Designing a nanobody against an anti-sigma factor antagonist

The surface this nanobody covers is a helical patch on an anti-sigma factor antagonist from Streptosporangiales. It mixes nonpolar side chains, such as valine, leucine and methionine, with glycines and several polar or charged residues.

Target sequence: MIPAFDVQRWNNGPCVIVRAAGELDMAVAPRLRAEVDRALETPGHPCLVMDLTEVPFCDSVGLGILVGALTRIRDTHGRLILVVGPGMITHLLTITNLNRHFETCGSLREALDAAA

Starting nanobody: QVQLVETGGGLVQAGGSLRLSCAASGRTISDYYMAWFRQAPGTEREFVALITDDGSTEYADSVKGRFVISRDNDKNMAYLQMNSLKSEDTAIYYCGAGLFYLKDGIPLDFAVAYWGQGTQVTVSS

Backbone model:
């Protein structure tokens, strides 16, 4: 039995926060992509914070969503901050050599402080 | 932002050919990979072809040898030449662009940053 996947989106100052919890796979990827798309379409919030600390599993589907968001943020001269802990996502970013393209923080508080 | 507009779709008889075009605006596409996807009714959108910024290409097995992707960075265009068309090629064809793609190709559509609105290709027997 796989735990339910949850995704939330809200604003905080210059940022739109997208927080996901649960395993990120093909079945739930459209839900996360939709919330990321909505966040990127929100005017007046140049910073996207993706809080993935409660995502224990992620594969190439999840990496795809991250790089798609990164492309759109770079094209608008915005900022993307990933909130990740030690674990699968950090490992995947490292072995794919994508870690050098992403700004990361260990907690949502750190990310919001960095964006202030 | 990049806007993509597909043209060239239409009705064609089996065995025929069509050339799809993808016009980009907003930014030059020279640094982007360009890709084509398609979606038939009742199916998931599937990868068709990709061309990298340096000109390397990949194709879905179902279209290898029949379709050719190309690009013209000076005109900010990508193209899909479709030959020996079959009824199973009937679909809405979407152009996509991105900076990062994952090598195994699946699921590449989540890495695509910008999409066009699609153009219908209908292959009749």
């Amino acid at each position: 039995m796989i735990p339910a996947f949850d995704v939330q989106r809200w604003n905080n100052g210059p940022c739109v926060i997208v927080r996901a919890a649960g395993e990120l796979d093909m079945a739930v990827a459209p839900r996360l992509r939709a919330e990321v798309d909505r966040a990127l379409e929100t005017p007046g919030h140049p910073c996207l914070v993706m809080d993935l600390t409660e995502v224990p599993f992620c594969d190439s589907v999840g990496l795809g969503i991250l790089v798609g968001a990164l492309t759109r943020i770079r094209d608008t001269h915005g900022r993307l901050i990933l909130v990740v802990g030690p674990g699968m996502i950090t490992h995947l970013l490292t072995i794919t050599n994508l870690n050098r393209h992403f700004e990361t923080c260990g907690s949502l508080r750190e990310a919001l402080d960095a964006a202030a | 932002q990049v806007q993509l507009v597909e043209t060239g779709g239409g009705l064609v008889q089996a065995g025929g050919s069509l050339r799809l075009s993808c016009a980009a605006s907003g930014r030059t596409i020279s640094d982007y990979y360009m890709a084509w996807f398609r979606q038939a009714p009742g199916t998931e959108r599937e990868f068709v072809a990709l061309i990298t910024d340096d000109g390397s290409t990949e194709y879905a097995d179902s279209v290898k040898g029949r379709f050719v992707i190309s690009r013209d960075n000076d005109k900010n265009m990508a193209y899909l030449q479709m030959n020996s068309l079959k009824s199973e090629d009937t679909a809405i064809y979407y152009c996509g662009a991105g900076l990062f793609y994952l090598k195994d190709g699946i699921p590449l559509d989540f890495a695509v940053a910008y999409w066009g609105q699609g153009t219908q290709v209908t292959v009749s027997s």

Numbering runs sequentially along each chain, without an antibody scheme. All structures and outcomes here are computed, and none has been checked by experiment. Every mutation is in the nanobody, and each design is built on and compared with the best so far, which I call the template. The first template is the starting nanobody, which the prediction cannot place reliably on the target.

When F110W is introduced in CDR3, the predicted complex is about as tight as the template's. Neither version has a dependable binding position, so there are no contacts to compare. Enlarging this aromatic ring does not settle the nanobody onto the target, and the template keeps F110.

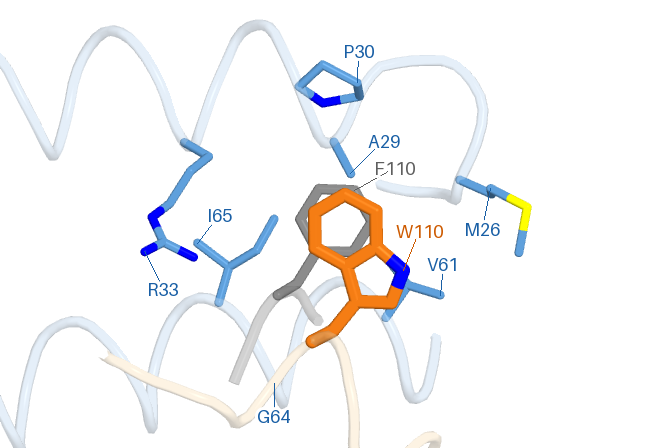
F110W, with the old side chain in gray, the new one in orange and target residues, including P30, R33 and V61, in blue. In every panel, a dashed line is a polar contact in that particular model; the text goes by what most predictions agree on, which may be fewer bonds.

It seems that the variant with P107S and A111Q, both in CDR3, binds less strongly than the template in the prediction. Serine frees a backbone that proline restrains, and glutamine adds polar bulk. The placement is uncertain before and after, so contacts cannot explain the loss. Neither mutation is kept.

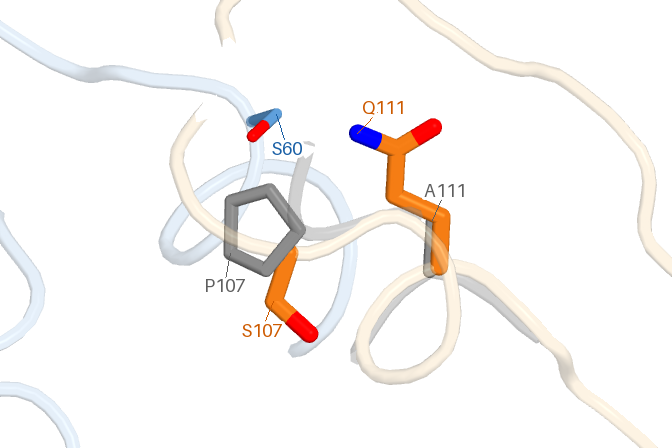
P107S and A111Q with target S60, the old nanobody laid onto the new pose.

Let's talk about L99R, also in CDR3. It helps predicted binding, and the nanobody now takes up a well-defined position. R99 rests against target T71 and forms a salt bridge with target D75. Arginine suits such a spot because its stem can pack much as leucine does while its tip pairs with an acid, and that pairing plausibly anchors the loop. This design becomes the template.

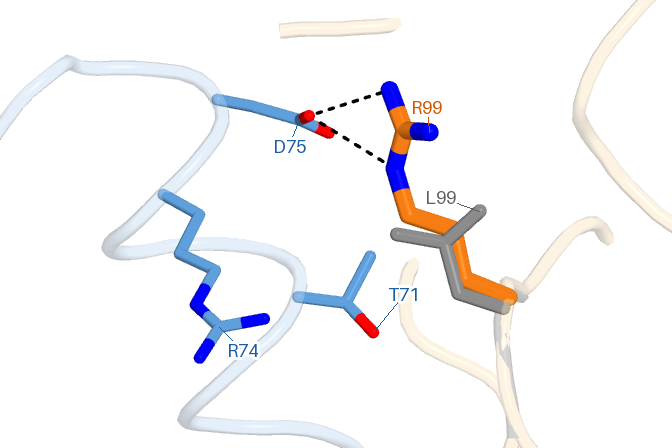
L99R with target T71, R74 and D75.

With Y32F in CDR1 and A111Y in CDR3, the modelled complex is far weaker. In the template, Y32 hydrogen bonds to target D75 and A111 sits against target G64, whereas the variant has no reliable placement. Phenylalanine lacks the hydroxyl for that bond, and tyrosine may be too large for the alanine's space. Either could be responsible, and both are discarded.

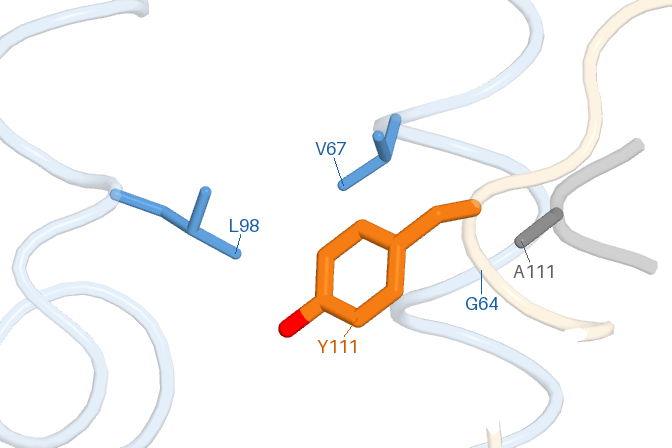
A111Y with target G64, V67 and L98.

The G98N variant is predicted to bind far less strongly than the template. G98, near the start of CDR3, makes no consistent contact with the target, yet replacing it leaves the whole placement in doubt. Lost contacts at this position therefore don't explain the result. Glycine may allow a backbone shape or close fit that positions neighbouring R99, and it stays.

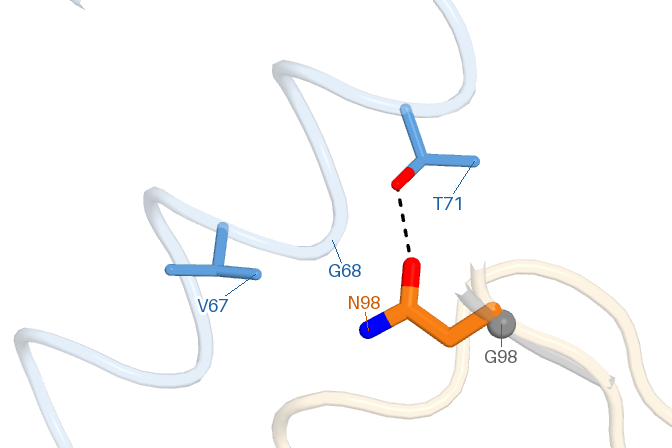
G98N with target V67, G68 and T71.

Take F110P together with A111M. The pair badly hurts predicted binding. The template's F110 lies across target M26, A29, P30, R33, V61, G64 and I65, and its backbone hydrogen bonds to R33. Proline cannot cover that broad, mostly nonpolar patch, and methionine may crowd the spot where A111 meets target G64. These are inferences, since the variant cannot be placed with confidence. The template stands.

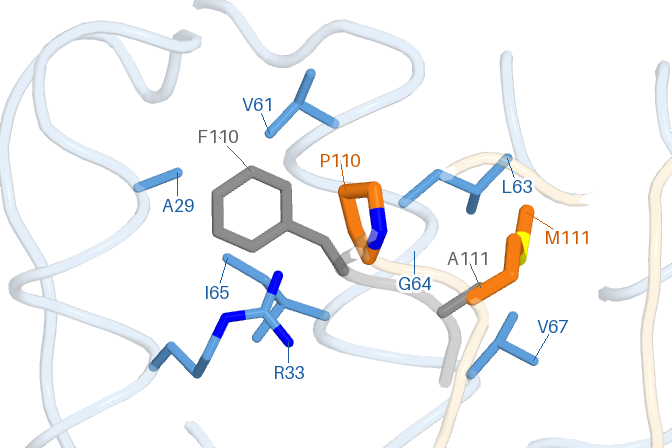
F110P and A111M with target residues including R33, V61, G64 and I65.

When R27E in CDR1 is combined with A111T, the computed complex is much weaker. R27 normally lies against target D75, forming a salt bridge with its side chain and a hydrogen bond to its backbone. Glutamate would put acid beside acid, while threonine would add a branch where A111 touches target G64. The variant has no trustworthy position, the two effects cannot be separated, and neither mutation goes forward.

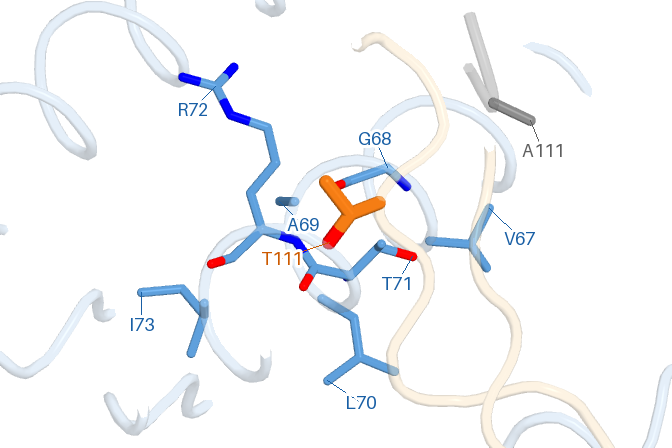
A111T with target residues V67 through I73, the variant laid onto the template's pose.

It seems that F110L, as modelled, binds less strongly than the template. Leucine keeps the backbone hydrogen bond and the packing with target R33, but loses the ring's contacts with target M26, A29, P30, V61, G64 and I65. Because this mutation comes alone, it suggests that being hydrophobic is not enough here and that the patch needs a broader side chain. F110 stays.

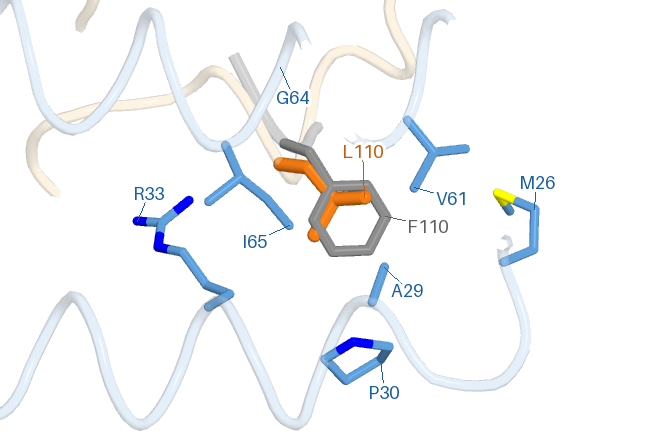
F110L with target M26, A29, P30, R33, V61, G64 and I65.

Let's talk about L102W with D109Q, both in CDR3. They improve predicted binding. L102 only grazes target S60 and L63, whereas W102 lies against target G64 and V67. A glycine leaves the face of a helix exposed, which can suit a flat ring. Position 109 just brushes target R33 as either aspartate or glutamine. The visible change is at 102, but the pair shares the credit, and both mutations enter the template.

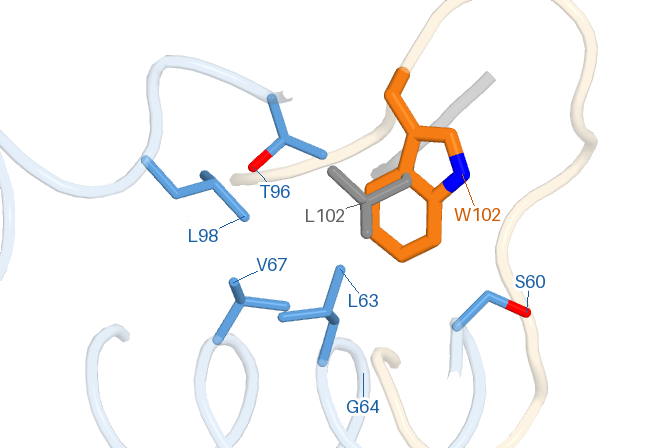
L102W with target residues including S60, L63, G64 and V67.

When P107F and F110W are introduced, the predicted complex is tighter. P107 has no lasting contact, but F107 reaches target L63, G64 and V67. W110 keeps the backbone bond to target R33 and covers much the same patch as the template's F110, adding target G64 and giving up M26. Elsewhere in the loop, I106 now meets target M26, and D104 hydrogen bonds to target S60.

The loop appears to seat more fully on the helices. F110W alone makes little difference in the starting nanobody, so it may need an anchored loop to matter, or the gain may come from P107F. Both mutations join the template.

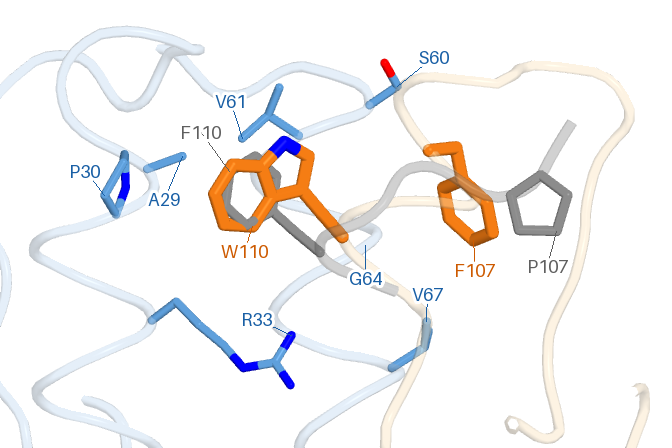
P107F and F110W with target residues including P30, R33, V61, G64 and V67.

The variant carrying F100M and A111V, both in CDR3, is expected to bind far less strongly than the template. F100 nestles among target V67, L70, L98 and H101, and A111 still touches target G64, but the mutated nanobody has no clear position. Flexible methionine may fill the ring's site poorly, or branched valine may hold the loop off the helix. Both are dropped.

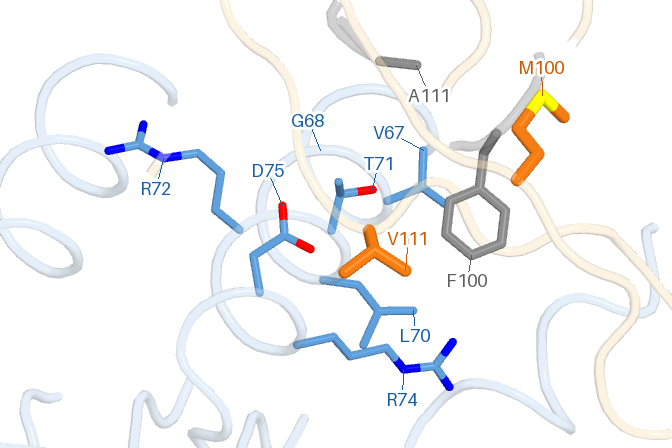
F100M and A111V with target residues including V67, L70 and T71, the variant laid onto the template's pose.

Consider W110D. It greatly hurts modelled binding. Aspartate gains a salt bridge with target R33 and still touches target G64 and I65, but the backbone bond and the packing on target A29, P30 and V61 disappear. Nearby, D104 loses target S60, I106 loses target M26 and F107 loses target L63. New packing of nanobody Q1 on target T76 and nanobody Y114 on target D75 does not compensate. A charge pair is apparently a poor trade for a ring that covers nonpolar surface and supports the loop, so W110 stays.

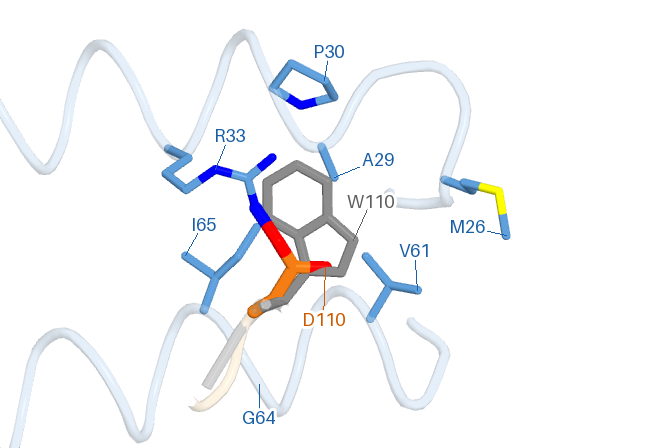
W110D with target M26, A29, P30, R33, V61, G64 and I65.

With Y114M, at the end of CDR3, the computed complex is far weaker. Y114 leans on target R72 and hydrogen bonds to target D75, and without it the nanobody's placement becomes unreliable. Methionine offers neither a flat ring nor a hydroxyl, which probably accounts for the loss. The template is unchanged.

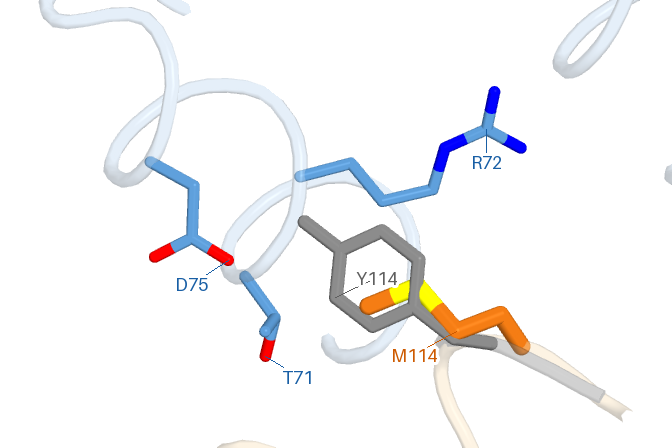
Y114M with target T71, R72 and D75, the variant laid onto the template's pose.

It seems that the Y114R variant binds far less strongly than the template in the prediction. Arginine could in principle pair with target D75, but it ends up near the like charge of target R72, and the tyrosine's contacts are gone. Nanobody Q1 picks up target T76, which is not enough. Since neutral methionine also does badly, repulsion is probably only part of the problem, alongside the loss of tyrosine itself. Y114 stays.

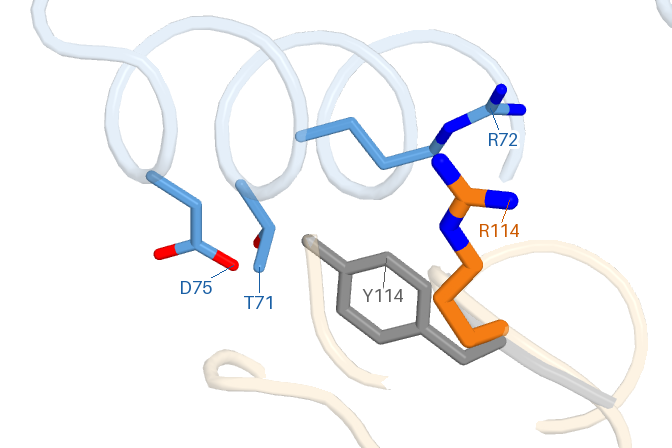
Y114R with target T71, R72 and D75.

Let's talk about R27E with A111S. This pair sharply reduces predicted binding. E27 still touches target D75, but like charges now face each other in place of the salt bridge and hydrogen bond. S111 keeps the contact with target G64, while W110 loses its backbone bond to target R33. Charge reversal is a plausible cause, though a contribution from serine cannot be excluded. Neither mutation is kept.

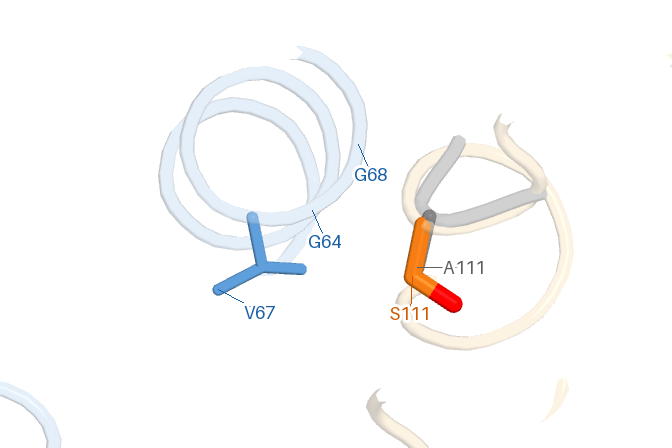
A111S with target G64, V67 and G68.

When F100G and Y114P are introduced, the modelled complex is much weaker. Glycine removes the ring that sits among target V67, L70, L98 and H101, and proline replaces the tyrosine that engages target R72 and D75. Both may also reshape the loop. The variant has no reliable placement to help divide the blame, and the template stands.

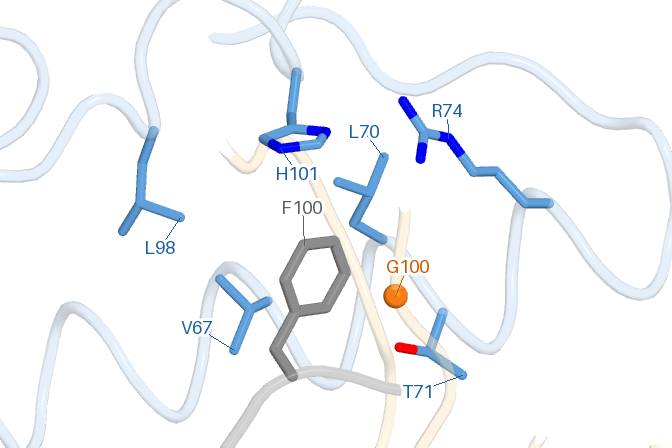
F100G with target residues including V67, L70, L98 and H101, the variant laid onto the template's pose.

The best design overall carries L99R, L102W, P107F, D109Q and F110W. It is predicted to bind far better than the starting nanobody, with a confidently modelled interface.

Final sequence: QVQLVETGGGLVQAGGSLRLSCAASGRTISDYYMAWFRQAPGTEREFVALITDDGSTEYADSVKGRFVISRDNDKNMAYLQMNSLKSEDTAIYYCGAGRFYWKDGIFLQWAVAYWGQGTQVTVSS

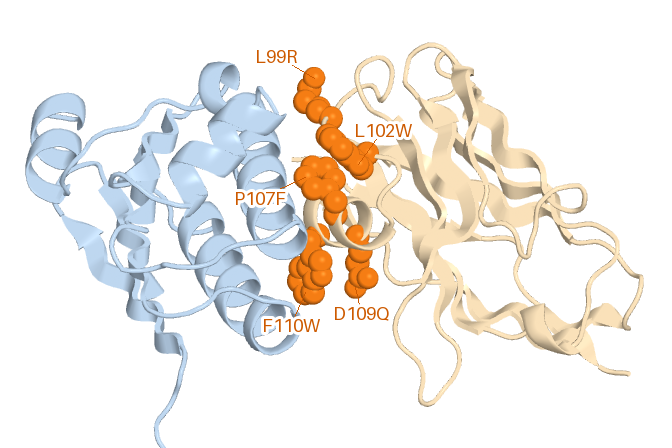
The whole final complex, with the target in pale blue, the nanobody in pale orange and the side chains that differ from the start as orange spheres.

For this target, the predictions favor a polar anchor beside broad aromatic coverage. The anchor is target D75, which takes salt bridges from nanobody R27 and R99 and hydrogen bonds from nanobody Y32 and Y114. The coverage comes from CDR3: F100 by target V67, L70 and L98, F107 over target L63, G64 and V67, and a large ring at 110 spanning the patch around target P30 and V61. Nanobody D104 and I106 add contacts with target S60 and M26 respectively, and the backbone of nanobody W110, V112 and A113 hydrogen bonds to target R33. W102 and Q109 are retained, though neither is among the final design's steady contacts.

The predictions argue against giving up the rings at nanobody positions 110 and 114, replacing its G98, or placing like charges beside target R72 or D75. They also favor keeping the nanobody's R27, Y32 and F100, and its small A111 against target G64, with the caveat that these positions are only ever mutated alongside another.